The starting design was a nanobody modelled against the β-strands of holo-[acyl-carrier-protein] synthase from Burkholderiaceae.

Target sequence: MAIYGIGTDIVQVSRVAAVMTRTNGRFAEKVLGPDELRVYHARHARSAARGLAFLATRFSAKEAFSKAIGLGMHWPMTWRALQTLNKPSGEPMVVASGELAEWLDARGITARVTISDERDYAVSFVIAETAQAGAADIAE

Starting nanobody: QLQLVESGGGLVQAGGSLRLSCTASGSYIMIGWFRQGPGKEREFVAYIDRQGGSTYYADSVKGRFTISRDNAKNTLYLQMNSLKSEDTAVYYCAAVVPEERSELVWGKGTRVTVSS

The two are predicted to dock like this:
Amino acid sequence: MAIYGIGTDIVQVSRVAAVMTRTNGRFAEKVLGPDELRVYHARHARSAARGLAFLATRFSAKEAFSKAIGLGMHWPMTWRALQTLNKPSGEPMVVASGELAEWLDARGITARVTISDERDYAVSFVIAETAQAGAADIAE
Amino acid sequence: QLQLVESGGGLVQAGGSLRLSCTASGSYIMIGWFRQGPGKEREFVAYIDRQGGSTYYADSVKGRFTISRDNAKNTLYLQMNSLKSEDTAVYYCAAVVPEERSELVWGKGTRVTVSS
Repeated sequence: MAIYGIGTDIVQVSRVAAVMTRTNGRFAEKVLGPDELRVYHARHARSAARGLAFLATRFSAKEAFSKAIGLGMHWPMTWRALQTLNKPSGEPMVVASGELAEWLDARGITARVTISDERDYAVSFVIAETAQAGAADIAE
Repeated sequence: QLQLVESGGGLVQAGGSLRLSCTASGSYIMIGWFRQGPGKEREFVAYIDRQGGSTYYADSVKGRFTISRDNAKNTLYLQMNSLKSEDTAVYYCAAVVPEERSELVWGKGTRVTVSS
């Protein structure tokens, strides 16, 4: 498997909190896919801080993924089209839907994600890989 | 600016073992190993998060390679066991650093050659 691209993103938790305040909580619904949103609500029910931390991690993962595949937030990449969920083992995994899933399949792209949430920020690191010849240049 | 220096590469017989080191001159959030074999694209090998609890491996090296770190020495290790000829590559460490606007910082690489 060759590297298709690599993406990183670091987001301040306080920035996410500010956007949630300005949007009366609607930011979570715009960013999170349906499975992520269920986890968000469960975390938020335990405490607002746990919900916010989760949202920050998934936002950073979507941004890192968008860089790894070289599209940024342009079609077919959207925030809700890319979810980061956990395998039964607890390992995080990316799940794409709709046109994004088709776009990835056409290029033989699979991705790995790692997430670290610190007290003040969330950071994500995504490696996109492909077996196809002539893979795109490695993104920084 | 963060500097990464790899060492420990060399010539080794198939089935043998080798340990690579990567010493970092400063702080990072995530760090890992990548490799580029002759005539091939660069590929992922393994990475470890800053908190030290989670390790991730490429399928081709699972069970044979172990990533670890020594925080006192600010050094990342890759223990490579049961080496195969397809493991022949230049091995690079790379890190995520906040000051680099979420860009990777790369080392210069260390060469590993596995002979049959």

Every structure and binding effect described here came from calculation, not experiment. Numbering is sequential along each chain and follows no antibody scheme.

The interface was largely hydrophobic. Binder F34, F44, Y47, V96 and L104 covered a surface that included target I3, I6, T114, F125 and I127. Binder R42 made a backbone-to-backbone hydrogen bond with target I3, and binder Q51 bonded to the backbone of target D117.

## Variant 1: positions 30 and 102

As a result of M to I at position 30 and S to A at position 102, predicted affinity increased. I30 kept target T114 and F125 but gave up I115, S116 and V123. A102 retained the backbone hydrogen bond to target T8 and added packing against D9 and I10. Compact nonpolar side chains plausibly suited both sites, and the pair was carried forward as the incumbent.

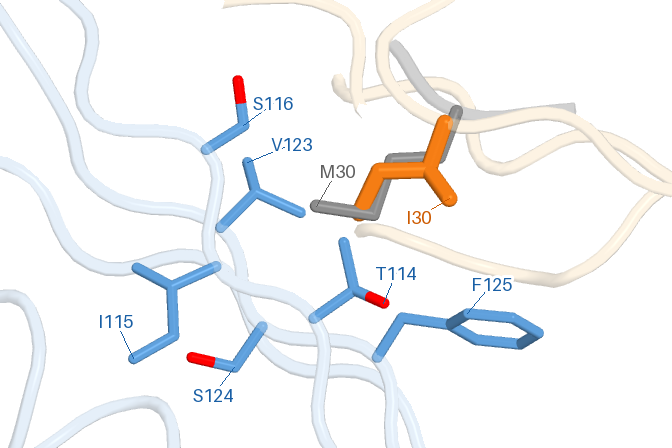
M to I at position 30 near target T114, V123 and F125, with the old side chain gray, the new one orange and target residues blue. Only one of the repeated predictions is pictured each time, with dashes for its possible hydrogen bonds; a bond that most other predictions lack is treated as absent in the text.

## Variant 2: positions 51 and 102

Applied to the incumbent, Q to S at position 51 and A to L at position 102 disfavored modelled binding. Q51 had rested on target S116 and bonded to the D117 backbone, whereas the shorter serine held no lasting contact. L102 kept alanine's contacts and added packing on target T8. Either substitution could have been responsible, and neither was kept.

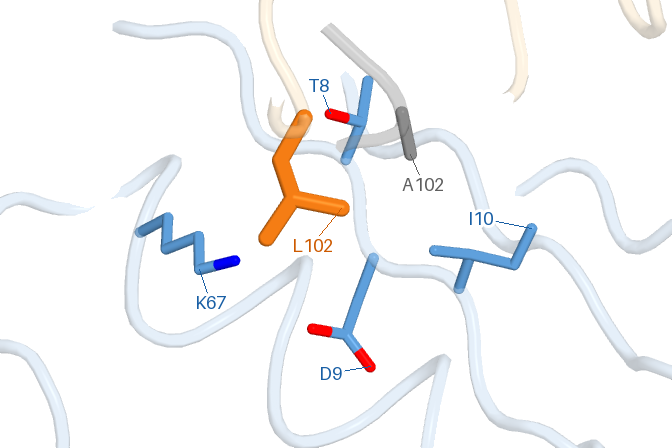
A to L at position 102, with target T8, D9, I10 and K67.

## Variant 3: position 99

With E to G at position 99, the nanobody was predicted to bind better. Glutamate had no stable target partner and glycine only grazed target I10, so the contacts explained little. Removing a charge or freeing the loop backbone may have helped. G99 joined the incumbent.

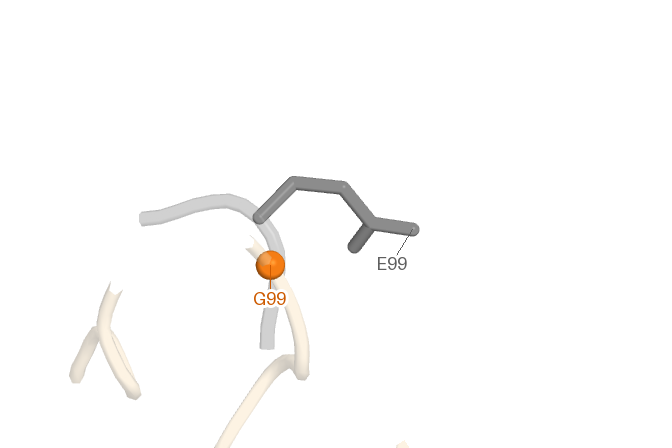
E to G at position 99, with no target residue near enough to draw.

## Variant 4: positions 49 and 56

Following D to V at position 49 and Y to H at position 56, computed affinity rose sharply. D49 had made no steady contact, while valine brushed target T114 and S116. Y56 had leaned on target E91, while histidine just reached T114. Binder Y47 gained target R112, and binder L104 lost target F125. Such light new contacts hardly explained the gain, though shedding a charge at the interface edge may have contributed. Both substitutions were kept.

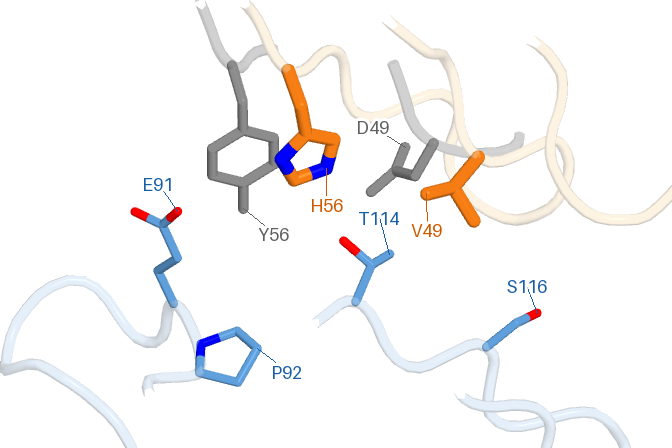
Y to H at position 56 and D to V at position 49, with target E91, P92, T114 and S116.

## Variant 5: positions 47 and 49

On the incumbent, Y to Q at position 47 and V to N at position 49 strongly disfavored predicted binding. Y47 had lain across target R112, T114, F125 and I127 and hydrogen-bonded to T114. The variant could not be placed reliably and was dropped. Losing the ring seemed a likelier cause than losing valine's faint contacts.

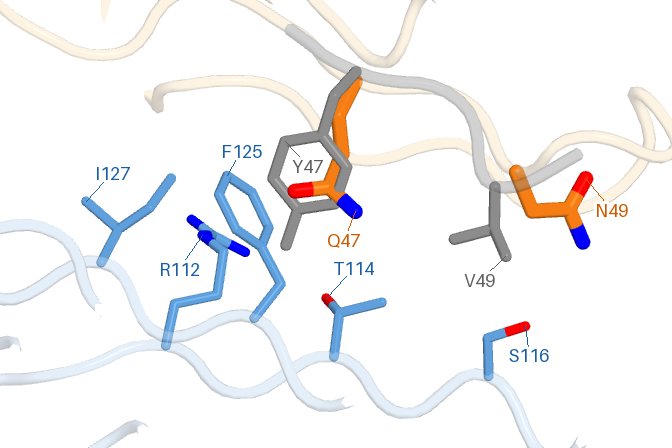
Y to Q at position 47 and V to N at position 49, overlaid on the earlier pose, with target R112, T114, F125 and I127.

## Variant 6: positions 99 and 102

Given G to N at position 99 and A to L at position 102, the nanobody was expected to bind far worse. N99 lost the glancing contact with target I10, L102 kept alanine's partners, and binder F44 gained target I3. These contacts did not account for the drop, and the incumbent stood.

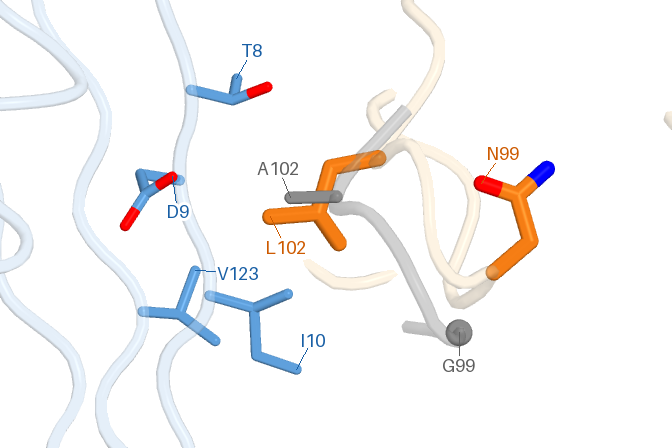
A to L at position 102 and G to N at position 99, with target T8, D9, I10 and V123.

## Variant 7: position 47

As a result of Y to H at position 47, predicted affinity decreased. Histidine preserved the hydrogen bond to target T114 and the packing on F125 but no longer reached R112 or I127. Although binder L104 regained target F125, tyrosine's broader ring apparently mattered more, and Y47 stayed.

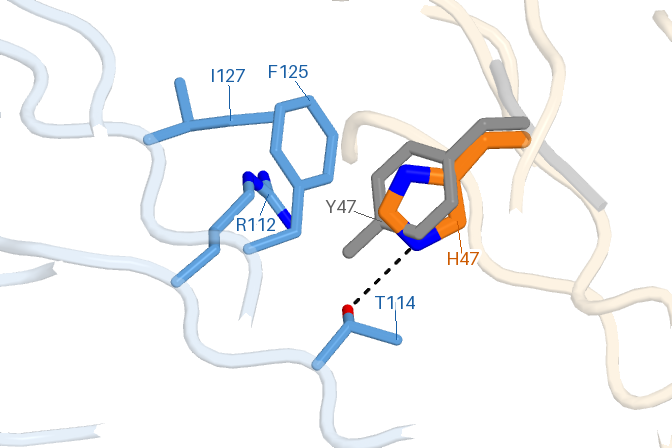
Y to H at position 47, with target R112, T114, F125 and I127.

## Variant 8: positions 56 and 102

Applied to the incumbent, H to Y at position 56 and A to L at position 102 heavily disfavored modelled binding. The nanobody sat differently: L102 left target T8, D9 and I10 for R112, V113, T114 and I127, its backbone now bonding to T114. Y56 found no steady partner. Leucine had taken the patch previously covered by binder Y47, and the variant was set aside.

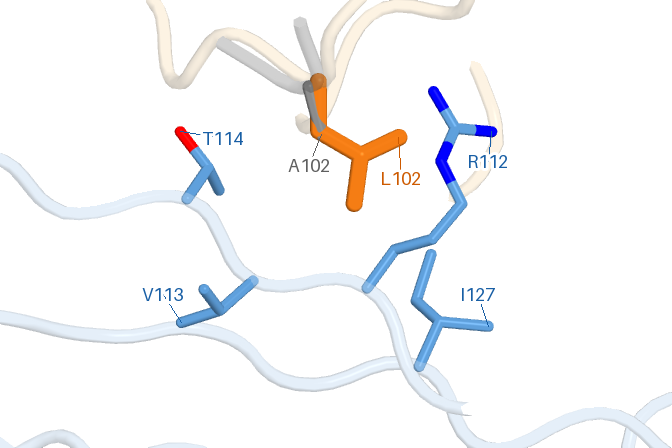
A to L at position 102, with the old binder overlaid on the new pose beside target R112, V113, T114 and I127.

## Variant 9: position 30

With I to M at position 30, the nanobody was predicted to bind worse. Methionine kept target T114 and F125 and added V123, but binder Y47 lost target R112. This reversal isolated the benefit of isoleucine, which was retained. Its stiffer, branched side chain may have supported the neighboring packing better.

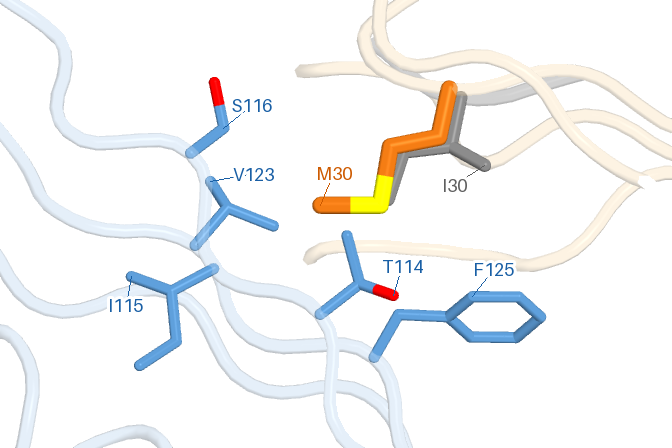
I to M at position 30, with target T114, V123 and F125.

## Variant 10: positions 51 and 104

After Q to S at position 51 and L to I at position 104, computed affinity fell steeply. Q51 by now only skimmed target S116, D117 and E118, and serine lost just D117. I104 kept target I6 and added T8. These small shifts left the penalty unexplained, and neither substitution was adopted.

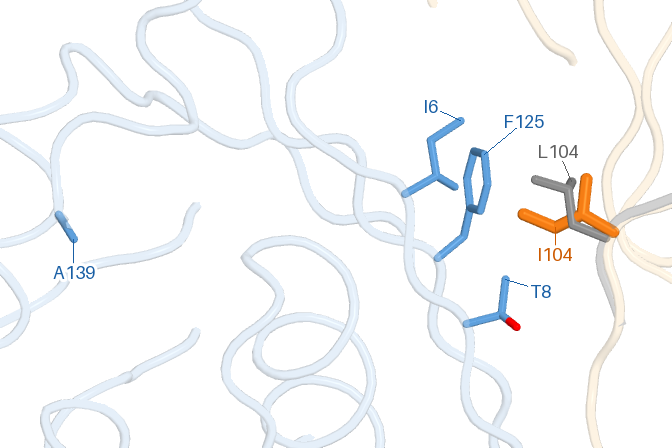
L to I at position 104, with target I6, T8, F125 and A139.

## Variant 11: positions 103 and 104

Introduced into the incumbent, E to N at position 103 and L to Y at position 104 strongly disfavored predicted binding. Position 103 grazed target T8 either way. Y104 kept target I6 and extended to I138, A139 and E140, bonding to the backbone of the last two. However, binder A102 lost its backbone bond to target T8, suggesting that the larger ring disturbed the loop. The pair was rejected.

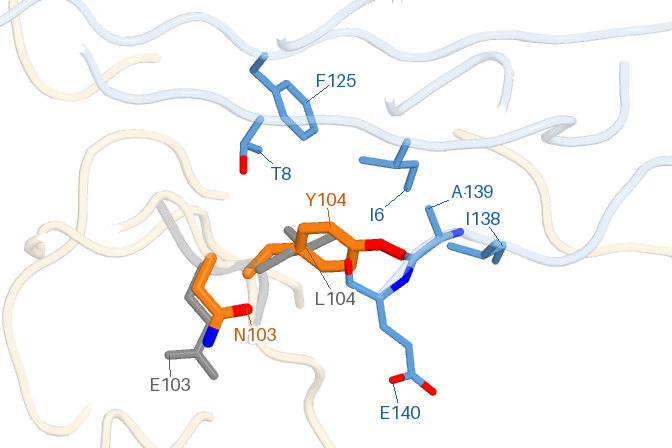
L to Y at position 104 and E to N at position 103, with target I6, T8, I138, A139 and E140.

## Variant 12: positions 47 and 102

Given Y to E at position 47 and A to H at position 102, the nanobody was expected to bind much worse. No dependable pose emerged, and the incumbent remained. In the old arrangement, glutamate would have brought charge to target F125 and I127, while histidine might have crowded target T8 through I10.

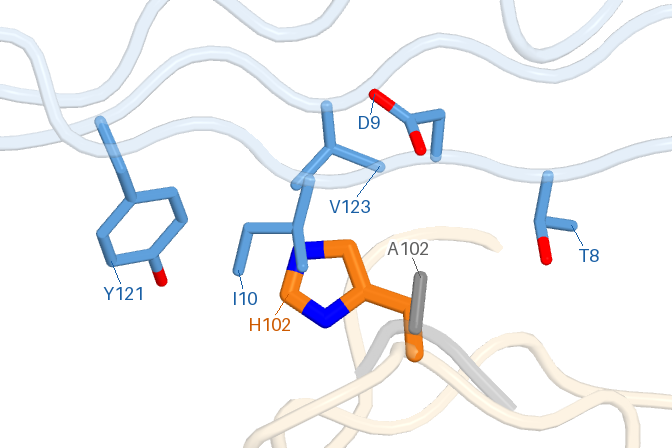
A to H at position 102, overlaid on the earlier pose, with target T8, D9, I10, Y121 and V123.

## Variant 13: positions 29 and 102

As a result of I to H at position 29 and A to R at position 102, predicted affinity dropped greatly. I29 had rested on target V123, and A102 against target T8 through I10. Larger, polar replacements probably suited these sites poorly, but the variant's placement was too uncertain to tell. It was discarded.

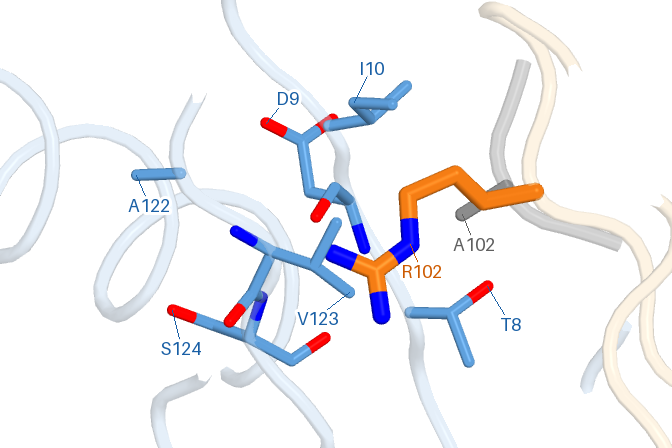
A to R at position 102, overlaid on the earlier pose, with target T8, D9, I10 and V123.

## Variant 14: position 56

Applied to the incumbent, H to G at position 56 disfavored modelled binding. Glycine lost only a light touch on target T114, but binder Y47 came away from target R112, F125 and I127. A new backbone bond from binder Y57 to target R112, and binder L104 regaining target F125, did not compensate. H56 stayed, and may have been helping to position Y47.

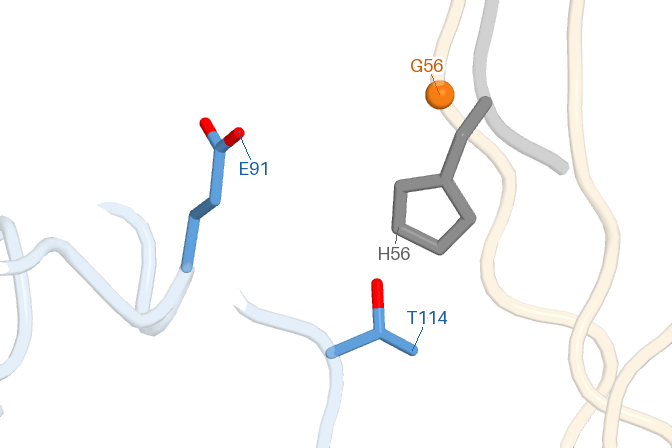
H to G at position 56, with target E91 and T114.

## Variant 15: positions 49 and 104

With V to Y at position 49 and L to Y at position 104, the nanobody was predicted to bind far worse. V49 had sat lightly by target T114 and S116, and L104 on target I6. The rings may have been too bulky, though there was no trustworthy pose to inspect. Neither was kept.

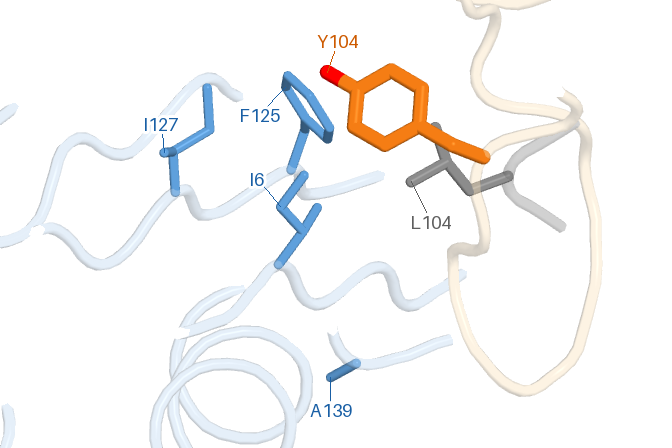
L to Y at position 104, overlaid on the earlier pose, with target I6, F125, I127 and A139.

## Variant 16: positions 30 and 96

Following I to F at position 30 and V to H at position 96, computed affinity decreased sharply. I30 had contacted target T114 and F125, and V96 target T8 and F125. Rings at both positions perhaps overfilled the space around that phenylalanine. The binding mode was unresolved, and the incumbent held.

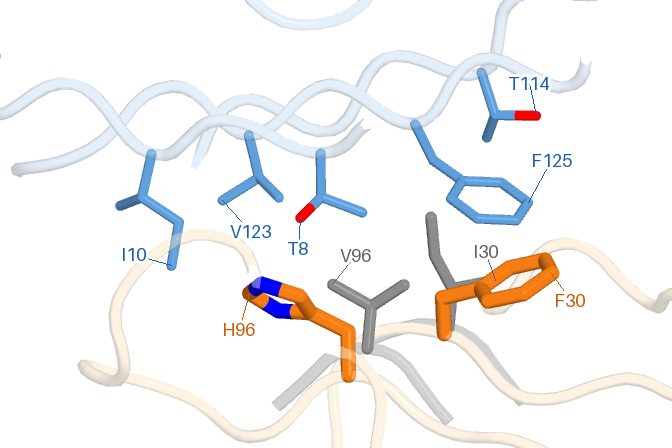
V to H at position 96 and I to F at position 30, with target T8, I10, T114, V123 and F125.

## The resulting design

The best design was variant 4, which differed from the start in carrying I30, V49, H56, G99 and A102. It was predicted to bind far better than the start, with a confidently modelled interface.

Final nanobody: QLQLVESGGGLVQAGGSLRLSCTASGSYIIIGWFRQGPGKEREFVAYIVRQGGSTHYADSVKGRFTISRDNAKNTLYLQMNSLKSEDTAVYYCAAVVPGERAELVWGKGTRVTVSS

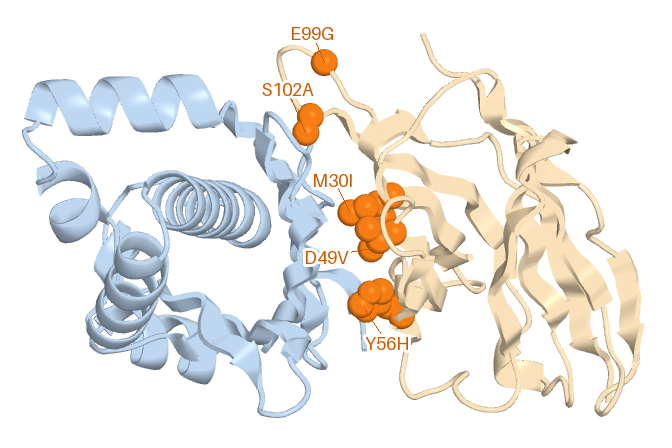
The final complex, with the target pale blue, the binder pale orange and side chains that differ from the start as orange spheres.

The predictions favored a close hydrophobic fit to the target's strands. Binder Y47 spanned target R112, T114, F125 and I127, while the binder's aromatic F34, F44 and W106 covered target I3, I6, I127 and I138. Aliphatic binder residues I29, I30, V96 and L104 completed the surface, and backbone hydrogen bonds tied binder R42 to target I3 and binder A102 to target T8.

Elsewhere on the binder, the models preferred small residues at 99 and 102, and valine at 49 together with histidine at 56. They argued against replacing Y47, putting methionine at 30 or trimming 56 to glycine. Extra bulk at 30, 96, 102 or 104 also fared poorly, even where it added contacts, although it was only ever tested alongside another substitution.